A tyrosine sits in a loop beside the β-strands that make up this site on the type IV pilus assembly protein PilZ from Desulfococcus. All structures here are computed, and every stated effect on binding comes from a calculated interface score rather than a measurement.

Target sequence: MNEVKAFIDNSGEAVIKCPRCHATRVVDVKEYSRLDHIVRFKVTCPCKHVYRVILERREFFRKPVRLTGVCRMREGVPAVDIHIHNLSRKGLRIELMKDDPPAIGDKVTVEFRLDDEKKTLIRKEALVRTLMGRFVGLEFFSIDPYNVYDKALGFYLM

Starting minibinder: QPKREVRAVQQPDGTLRYELDGERHVAPNATYQLRLEDDGPLQLILVQYGSALERLRRGEPLPDDDITFKFVQFSPNARVRTFPDGTLIVRDQ

Predicted structure:
């Protein structure tokens, strides 16, 4: 059975696209908007195709990106070049351009520009959550909807 | 062209009884959503929760495929009647 992703918007709605006929339809999914786990449901399209939808919130969506930036492991130490591979409202996955990884639990500062028209600057503190070689999983230390960087991330990830 | 017609009755016990194009259905733990898009077709969405609604409200893991959505599309000029007792009638003109 085919699976497709759908994202819950701010009004508790999701747009679903049939993988066979490509028709798009809107459903009310606000009952699922507070979930901490993935929800799958089955859809029967008017075209008779039956498929599965994976429902995700925009805030947890990891956008694949190809961004560059820097990561400062400690104050007073030169920042390390990084490549950013995915980005969400809660964190990011980076690749370090030096073979000197941080420890899990370290607090770091990341600075990068989005690939939007204005090349919007993002500068945020993050905690090291995962390590896999030079790949580092970061969780933003704080999320504040009134912070200029969190607002920019929210708009970019819409 | 055959006219598309749905008659649906939302029962108090959470069962949705509906007739779609002459076929009768009884769906426990089910409901409907009705959507009218600007300049688009009227959409009826039949939602079956199975046991998932109670689990969802409690934040518990859901069984695979326990929630189903079935889309029924009508023309933009379809006539819709709704009643306080949860009865819905939708019919293409």
């Amino acid at each position: 059975m085919n699976e497709v992703k759908a994202f819950i918007d701010n009004s508790g709605e999701a747009v679903i696209k049939c993988p066979r006929c490509h028709a798009t339809r809107v459903v009310d999914v606000k009952e699922y908007s507070r979930l901490d786990h993935i929800v799958r449901f089955k859809v029967t399209c008017p075209c008779k195709h039956v498929y599965r939808v994976i429902l995700e919130r925009r805030e947890f969506f990891r956008k694949p990106v190809r961004l560059t930036g820097v990561c400062r492991m400690r104050e007073g130490v030169p920042a390390v070049d990084i490549h950013i591979h995915n980005l969400s409202r809660k964190g990011l996955r980076i690749e370090l351009m030096k073979d000197d990884p941080p420890a899990i639990g370290d607090k770091v500062t990341v600075e990068f520009r989005l690939d939007d028209e204005k090349k919007t600057l993002i500068r945020k503190e993050a905690l090291v959550r995962t390590l896999m070689g030079r790949f580092v999983g970061l969780e933003f230390f704080s999320i504040d909807p009134y912070n200029v960087y969190d607002k920019a991330l929210g708009f970019y990830l819409m | 062209q055959p006219k598309r017609e749905v008659r649906a009755v939302q029962q108090p016990d959470g069962t949705l009884r509906y007739e779609l194009d002459g076929e009768r259905h009884v769906a426990p733990n089910a409901t409907y959503q009705l959507r009218l898009e600007d300049d688009g077709p009227l959409q009826l969405i039949l939602v079956q929760y199975g046991s998932a609604l109670e689990r969802l409200r409690r934040g518990e893991p859901l069984p695979d495929d326990d929630i189903t959505f079935k889309f029924v599309q009508f023309s933009p000029n379809a006539r819709v009647r709704t009643f306080p007792d949860g009865t819905l009638i939708v019919r293409d003109q």

In the starting model, binder residues Ile67, Phe69 and Met71's predecessor-free strand neighbours aside, the main contact is a strand pairing: Ile67, Phe69 and Phe71 form backbone hydrogen bonds with target Lys42 and Thr44. Their side chains cover a largely hydrophobic patch that includes target Val27, Phe41, Val43 and the loop tyrosine, Tyr32. Binder Arg35 and Asp65 add salt bridges to target Glu13 and Arg52, respectively. This design is the first lead.

Step 1 combines D65E and F69R, and predicted affinity is far lower. Binder Asp65 pairs with target Arg52, and Phe69 lies against target Val27, Tyr32 and Phe41, but the variant cannot be placed reliably. Burying arginine's charge in that patch is a plausible cause, though neither substitution is tested alone.

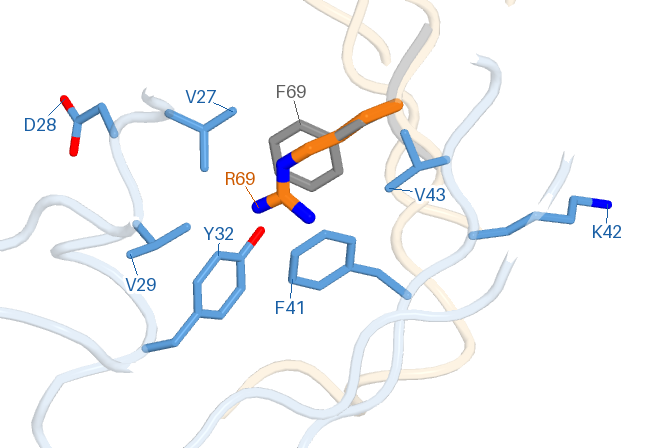
F69R laid onto the earlier pose near target Val27, Tyr32 and Phe41, with the old side chain gray, the new one orange and target residues blue. Throughout, dashed lines are the polar contacts of just the one model drawn; a bond that most other predictions lack is treated as absent in the text.

With Q43K, L56P and F69I in step 2, the modelled interface deteriorates sharply, leaving no dependable pose. Lysine brings a positive charge where binder Gln43 hydrogen-bonds to target Arg25, proline may distort the helix resting on target Tyr32, and isoleucine removes an aromatic ring. Their effects cannot be separated.

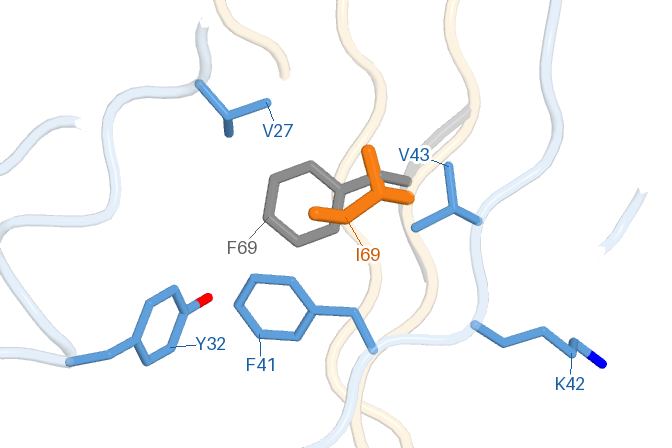
F69I with target Val27, Tyr32, Phe41 and Val43.

Step 3, L62I, is predicted to be advantageous and becomes the current lead. Binder Leu62, in a loop, only grazes target His37 and Val39, whereas isoleucine settles against Val39, perhaps because its branched shape fits better. Binder Tyr49 and Leu53 also gain contact with target Tyr32, although Tyr49 gives up its hydrogen bond to target Glu31.

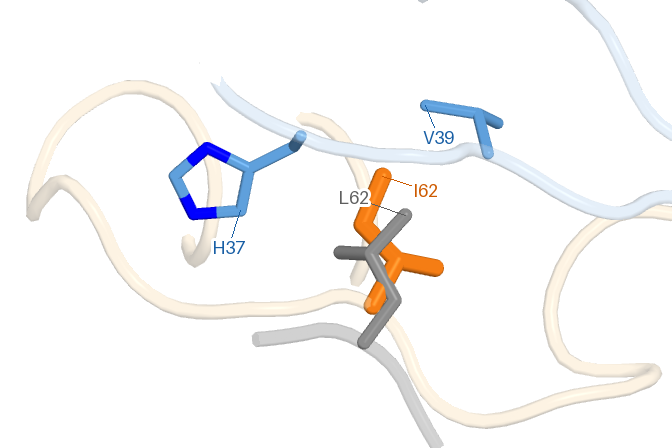
L62I beside target His37 and Val39.

In step 4, G59A and P61N greatly reduce predicted binding. Both loop positions have only marginal contact with target His37 beforehand, but binder Leu53 and Phe69 now lose their hold on target Tyr32. Glycine and proline have unusual backbone preferences, so replacing them may reshape the loop and shift its neighbours.

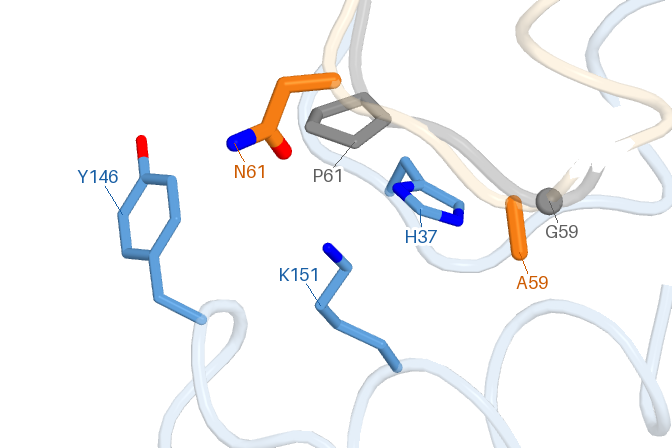
G59A and P61N near target His37, Tyr146 and Lys151, with the old binder laid onto the new pose.

Step 5 pairs L56I with F71M; predicted affinity is higher, and both are carried forward. Binder Ile56 keeps the helix against target Tyr32 and Arg34. Binder Met71 retains the backbone bond to target Thr44 and contacts with Ile16, Arg25, Val43 and Pro46, losing Val27, while binder Pro61 closes on target His37. Flexible methionine may fit more easily, but the contacts do not clearly explain the gain or assign it to either substitution.

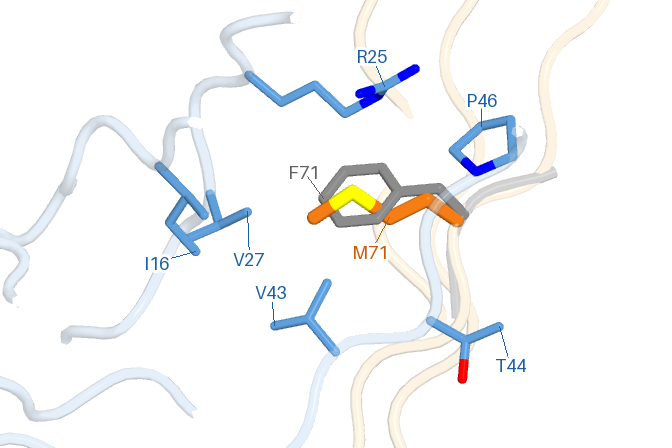
F71M among target Ile16, Arg25, Val27, Val43 and Pro46.

The step 6 variant, D65Y with I67Y, is far inferior by the score and has no trustworthy placement. Tyrosine cannot reproduce binder Asp65's salt bridge to target Arg52, and it may be too bulky where binder Ile67 meets target Tyr32 and Phe41. Either could be responsible.

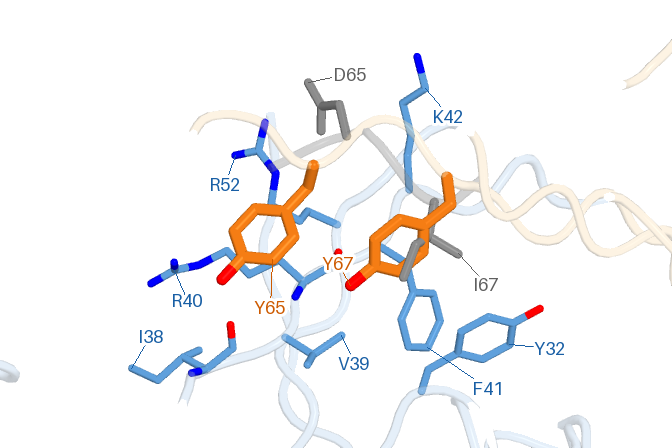
D65Y and I67Y laid onto the earlier pose, with target Tyr32, Phe41, Lys42 and Arg52.

Step 7 makes F69I alone, and predicted binding is much reduced. The strand pairing survives, as does contact with target Phe41, but isoleucine touches target Val43 instead of reaching Val27 and Tyr32. In this background, the ring's longer reach seems to help tie the binder strand to the target loop.

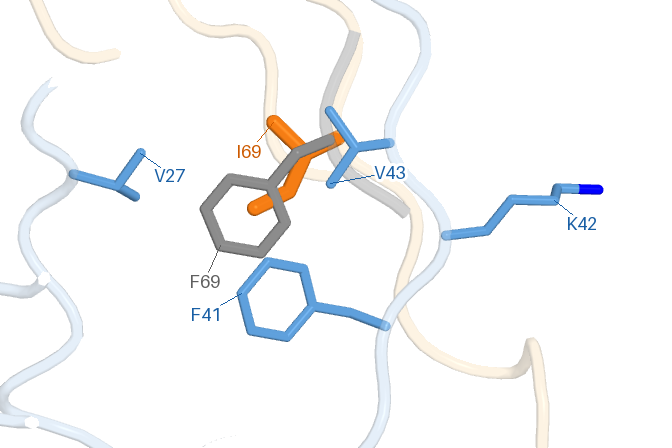
F69I near target Val27, Phe41 and Val43, with the old binder laid onto the new pose.

Together, E60R and Q73M in step 8 are predicted to be highly damaging. The backbone hydrogen bond between binder position 60 and target Arg34 disappears. Binder Met73 still touches target Pro46 but cannot replace glutamine's hydrogen bond to target Arg25. Losing either polar link could contribute.

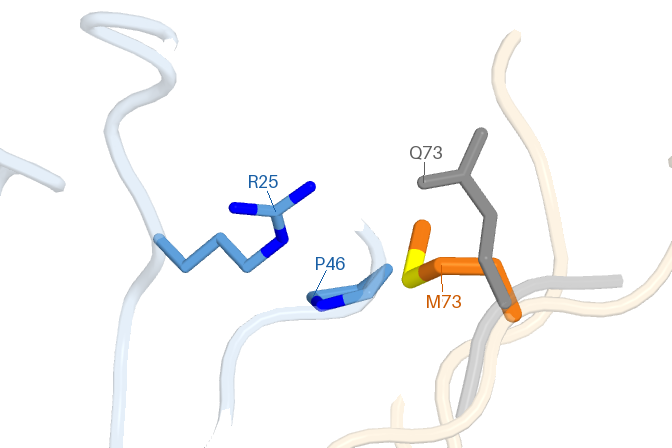
Q73M beside target Arg25 and Pro46.

Step 9 introduces Q33P and F69M, and the modelled interface deteriorates severely, with no reliable docked arrangement. In the current lead, binder Gln33 hydrogen-bonds to the backbone of target Asp28. Proline lacks that side-chain amide and suits strands poorly, while methionine replaces the ring lying on target Val27, Tyr32 and Phe41. The share of each is unknown.

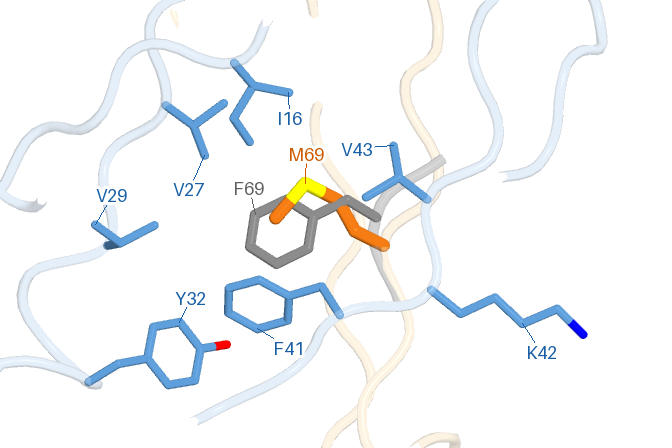
F69M with target Val27, Tyr32, Phe41 and Val43.

After P41S in step 10, predicted affinity is much lower. Neither proline nor serine at this binder loop position makes lasting contact with the target, so the contacts offer no explanation. Proline's rigidity may help maintain the binder's own shape.

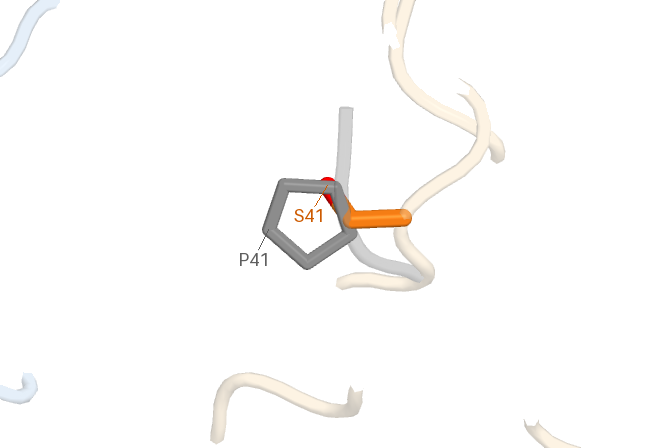
P41S with the old binder laid onto the new pose and no target residue close enough to draw.

Step 11, I45T, is far inferior to the current lead by the score. Binder Ile45 projects from a strand onto target Val27, which threonine scarcely reaches. Threonine is similarly branched but smaller and polar, suggesting that this spot needs nonpolar cover.

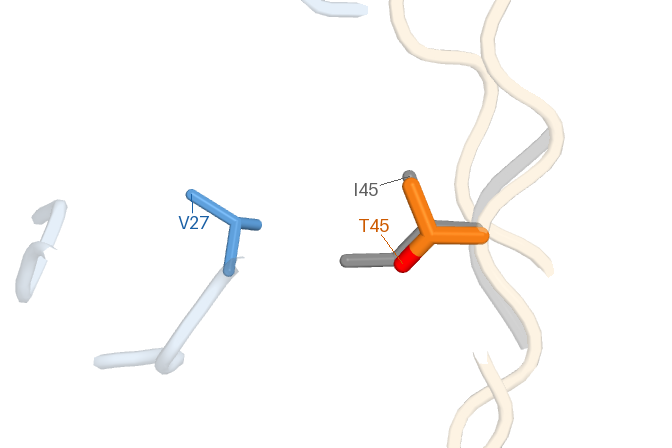
I45T beside target Val27, with the old binder laid onto the new pose.

For V47S and D65P in step 12, predicted binding is sharply reduced, and the binder's position becomes uncertain. Binder Val47 only brushes target Tyr32, though serine might weaken its strand. Proline removes the charge that pairs with target Arg52 and constrains the binder loop, another possible cause.

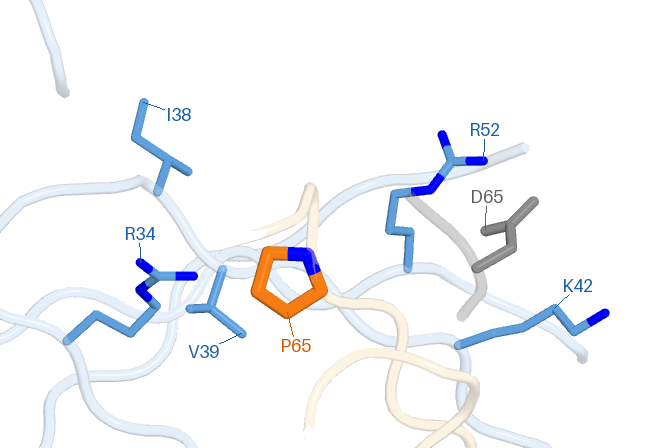
D65P laid onto the earlier pose, near target Val39, Lys42 and Arg52.

I56N, in step 13, is predicted to be very damaging. Binder Ile56 rests against target Tyr32 and Arg34, whereas asparagine leaves both and touches Leu35. A polar amide is probably a poor replacement for a hydrocarbon side chain against the tyrosine ring.

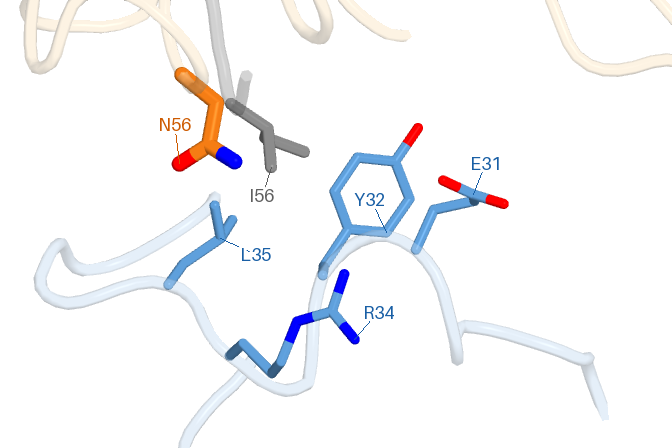
I56N with target Glu31, Tyr32, Arg34 and Leu35.

Step 14 brings E60W and P61N, giving far lower predicted affinity and no credible pose. In the current lead, binder Glu60 bonds through its backbone to target Arg34, and binder Pro61 leans on target His37. Adding a bulky ring while removing proline's constraint may disturb the loop that presents both contacts.

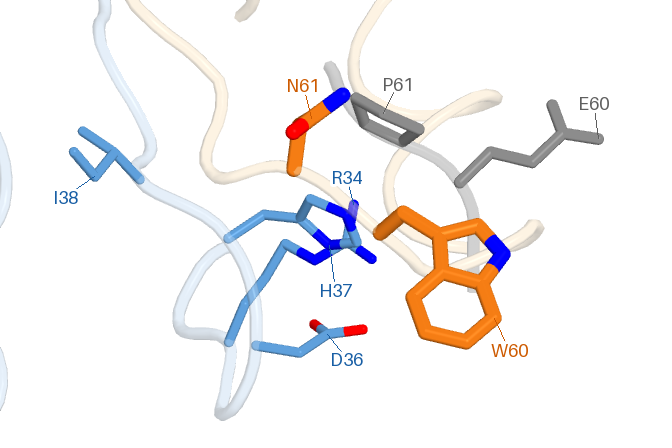
E60W and P61N laid onto the earlier pose, near target Arg34, Asp36 and His37.

With Q43V, Y49H and F69I in step 15, the modelled interface improves, and all three enter the current lead. Binder Val43 stays against target Arg25 but loses glutamine's hydrogen bond to the target Val26 backbone. Binder His49 keeps contact with target Tyr32, adds a hydrogen bond to it and also touches Glu31. Elsewhere, binder Ala52 meets target Tyr32, and binder Ile56 and Glu60 engage target His37.

Binder Ile69 makes the same contacts as in step 7, where it is strongly damaging by the score. Its companions therefore appear to compensate, perhaps by holding the target loop from other positions, although neither is isolated.

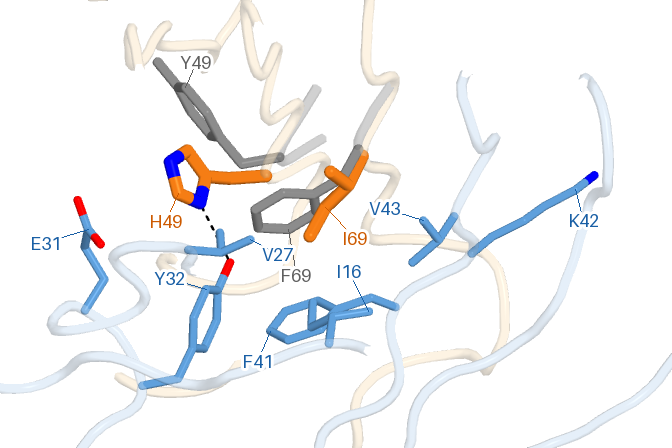
F69I and Y49H with target Glu31, Tyr32, Phe41 and Val43.

Step 16 makes A52E, and predicted binding is greatly reduced. Binder Ala52 sits against target Tyr32, while glutamate finds no stable partner. Binder Leu53 also loses that tyrosine, and Ile56 loses target His37. A longer, charged side chain probably keeps the helix from seating closely.

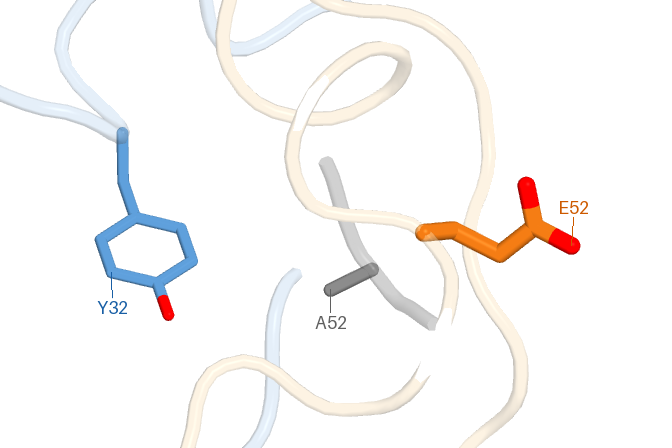
A52E beside target Tyr32.

In step 17, R35Q, I45V and I69V give a design that is inferior by the score. Binder Gln35 still touches target Val26 but loses both the hydrogen bond to its backbone and the salt bridge to target Glu13. The two valines keep their predecessors' partners with less nonpolar surface. The lost polar links are the visible difference, though looser packing may also count.

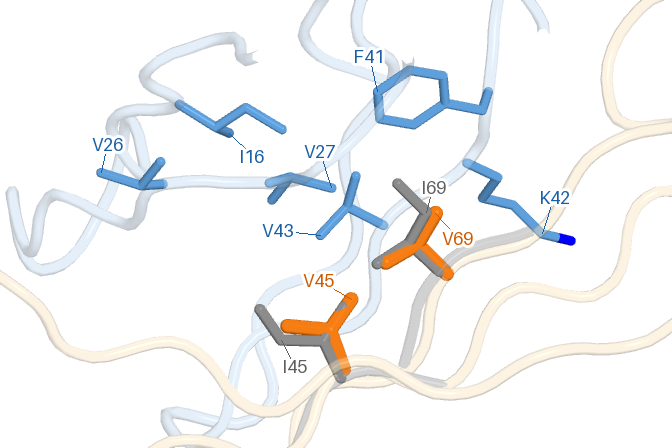
I45V and I69V near target Val27, Phe41 and Val43.

The best design overall is that of step 15, carrying Q43V, Y49H, L56I, L62I, F69I and F71M. It is far superior to the start by the score, and its interface is predicted with confidence.

Final sequence: QPKREVRAVQQPDGTLRYELDGERHVAPNATYQLRLEDDGPLVLILVQHGSALERIRRGEPIPDDDITIKMVQFSPNARVRTFPDGTLIVRDQ

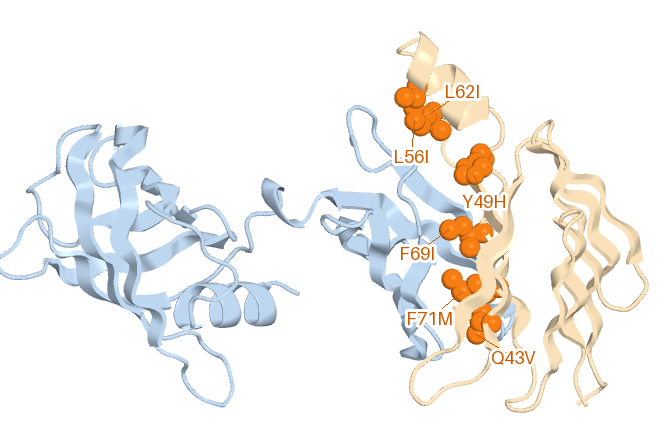
The final complex, with the target pale blue, the binder pale orange and side chains that differ from the start as orange spheres.

The predictions favor a binder strand that pairs with target Lys42 and Thr44 and presents nonpolar side chains at binder positions 67, 69 and 71, supported by Ile45 against target Val27. They also favor surrounding target Tyr32, here with a hydrogen-bonding His49, a small Ala52 and aliphatic Leu53 and Ile56. Isoleucine suits binder position 62, but at 69 it is favored only in the company of Val43 and His49. Around this core, the best model keeps binder Arg35, Asp64 and Asp65 opposite target Glu13, Arg40 and Arg52, with binder Gln33 and Gln73 supplying hydrogen bonds.

Single substitutions argue against polar side chains at binder positions 45 and 56, glutamate at 52 and serine in place of Pro41. Combined substitutions suggest, less certainly, preserving the salt bridges and the binder's loop residues Gly59 and Pro61, and keeping new prolines out of its strands and helix.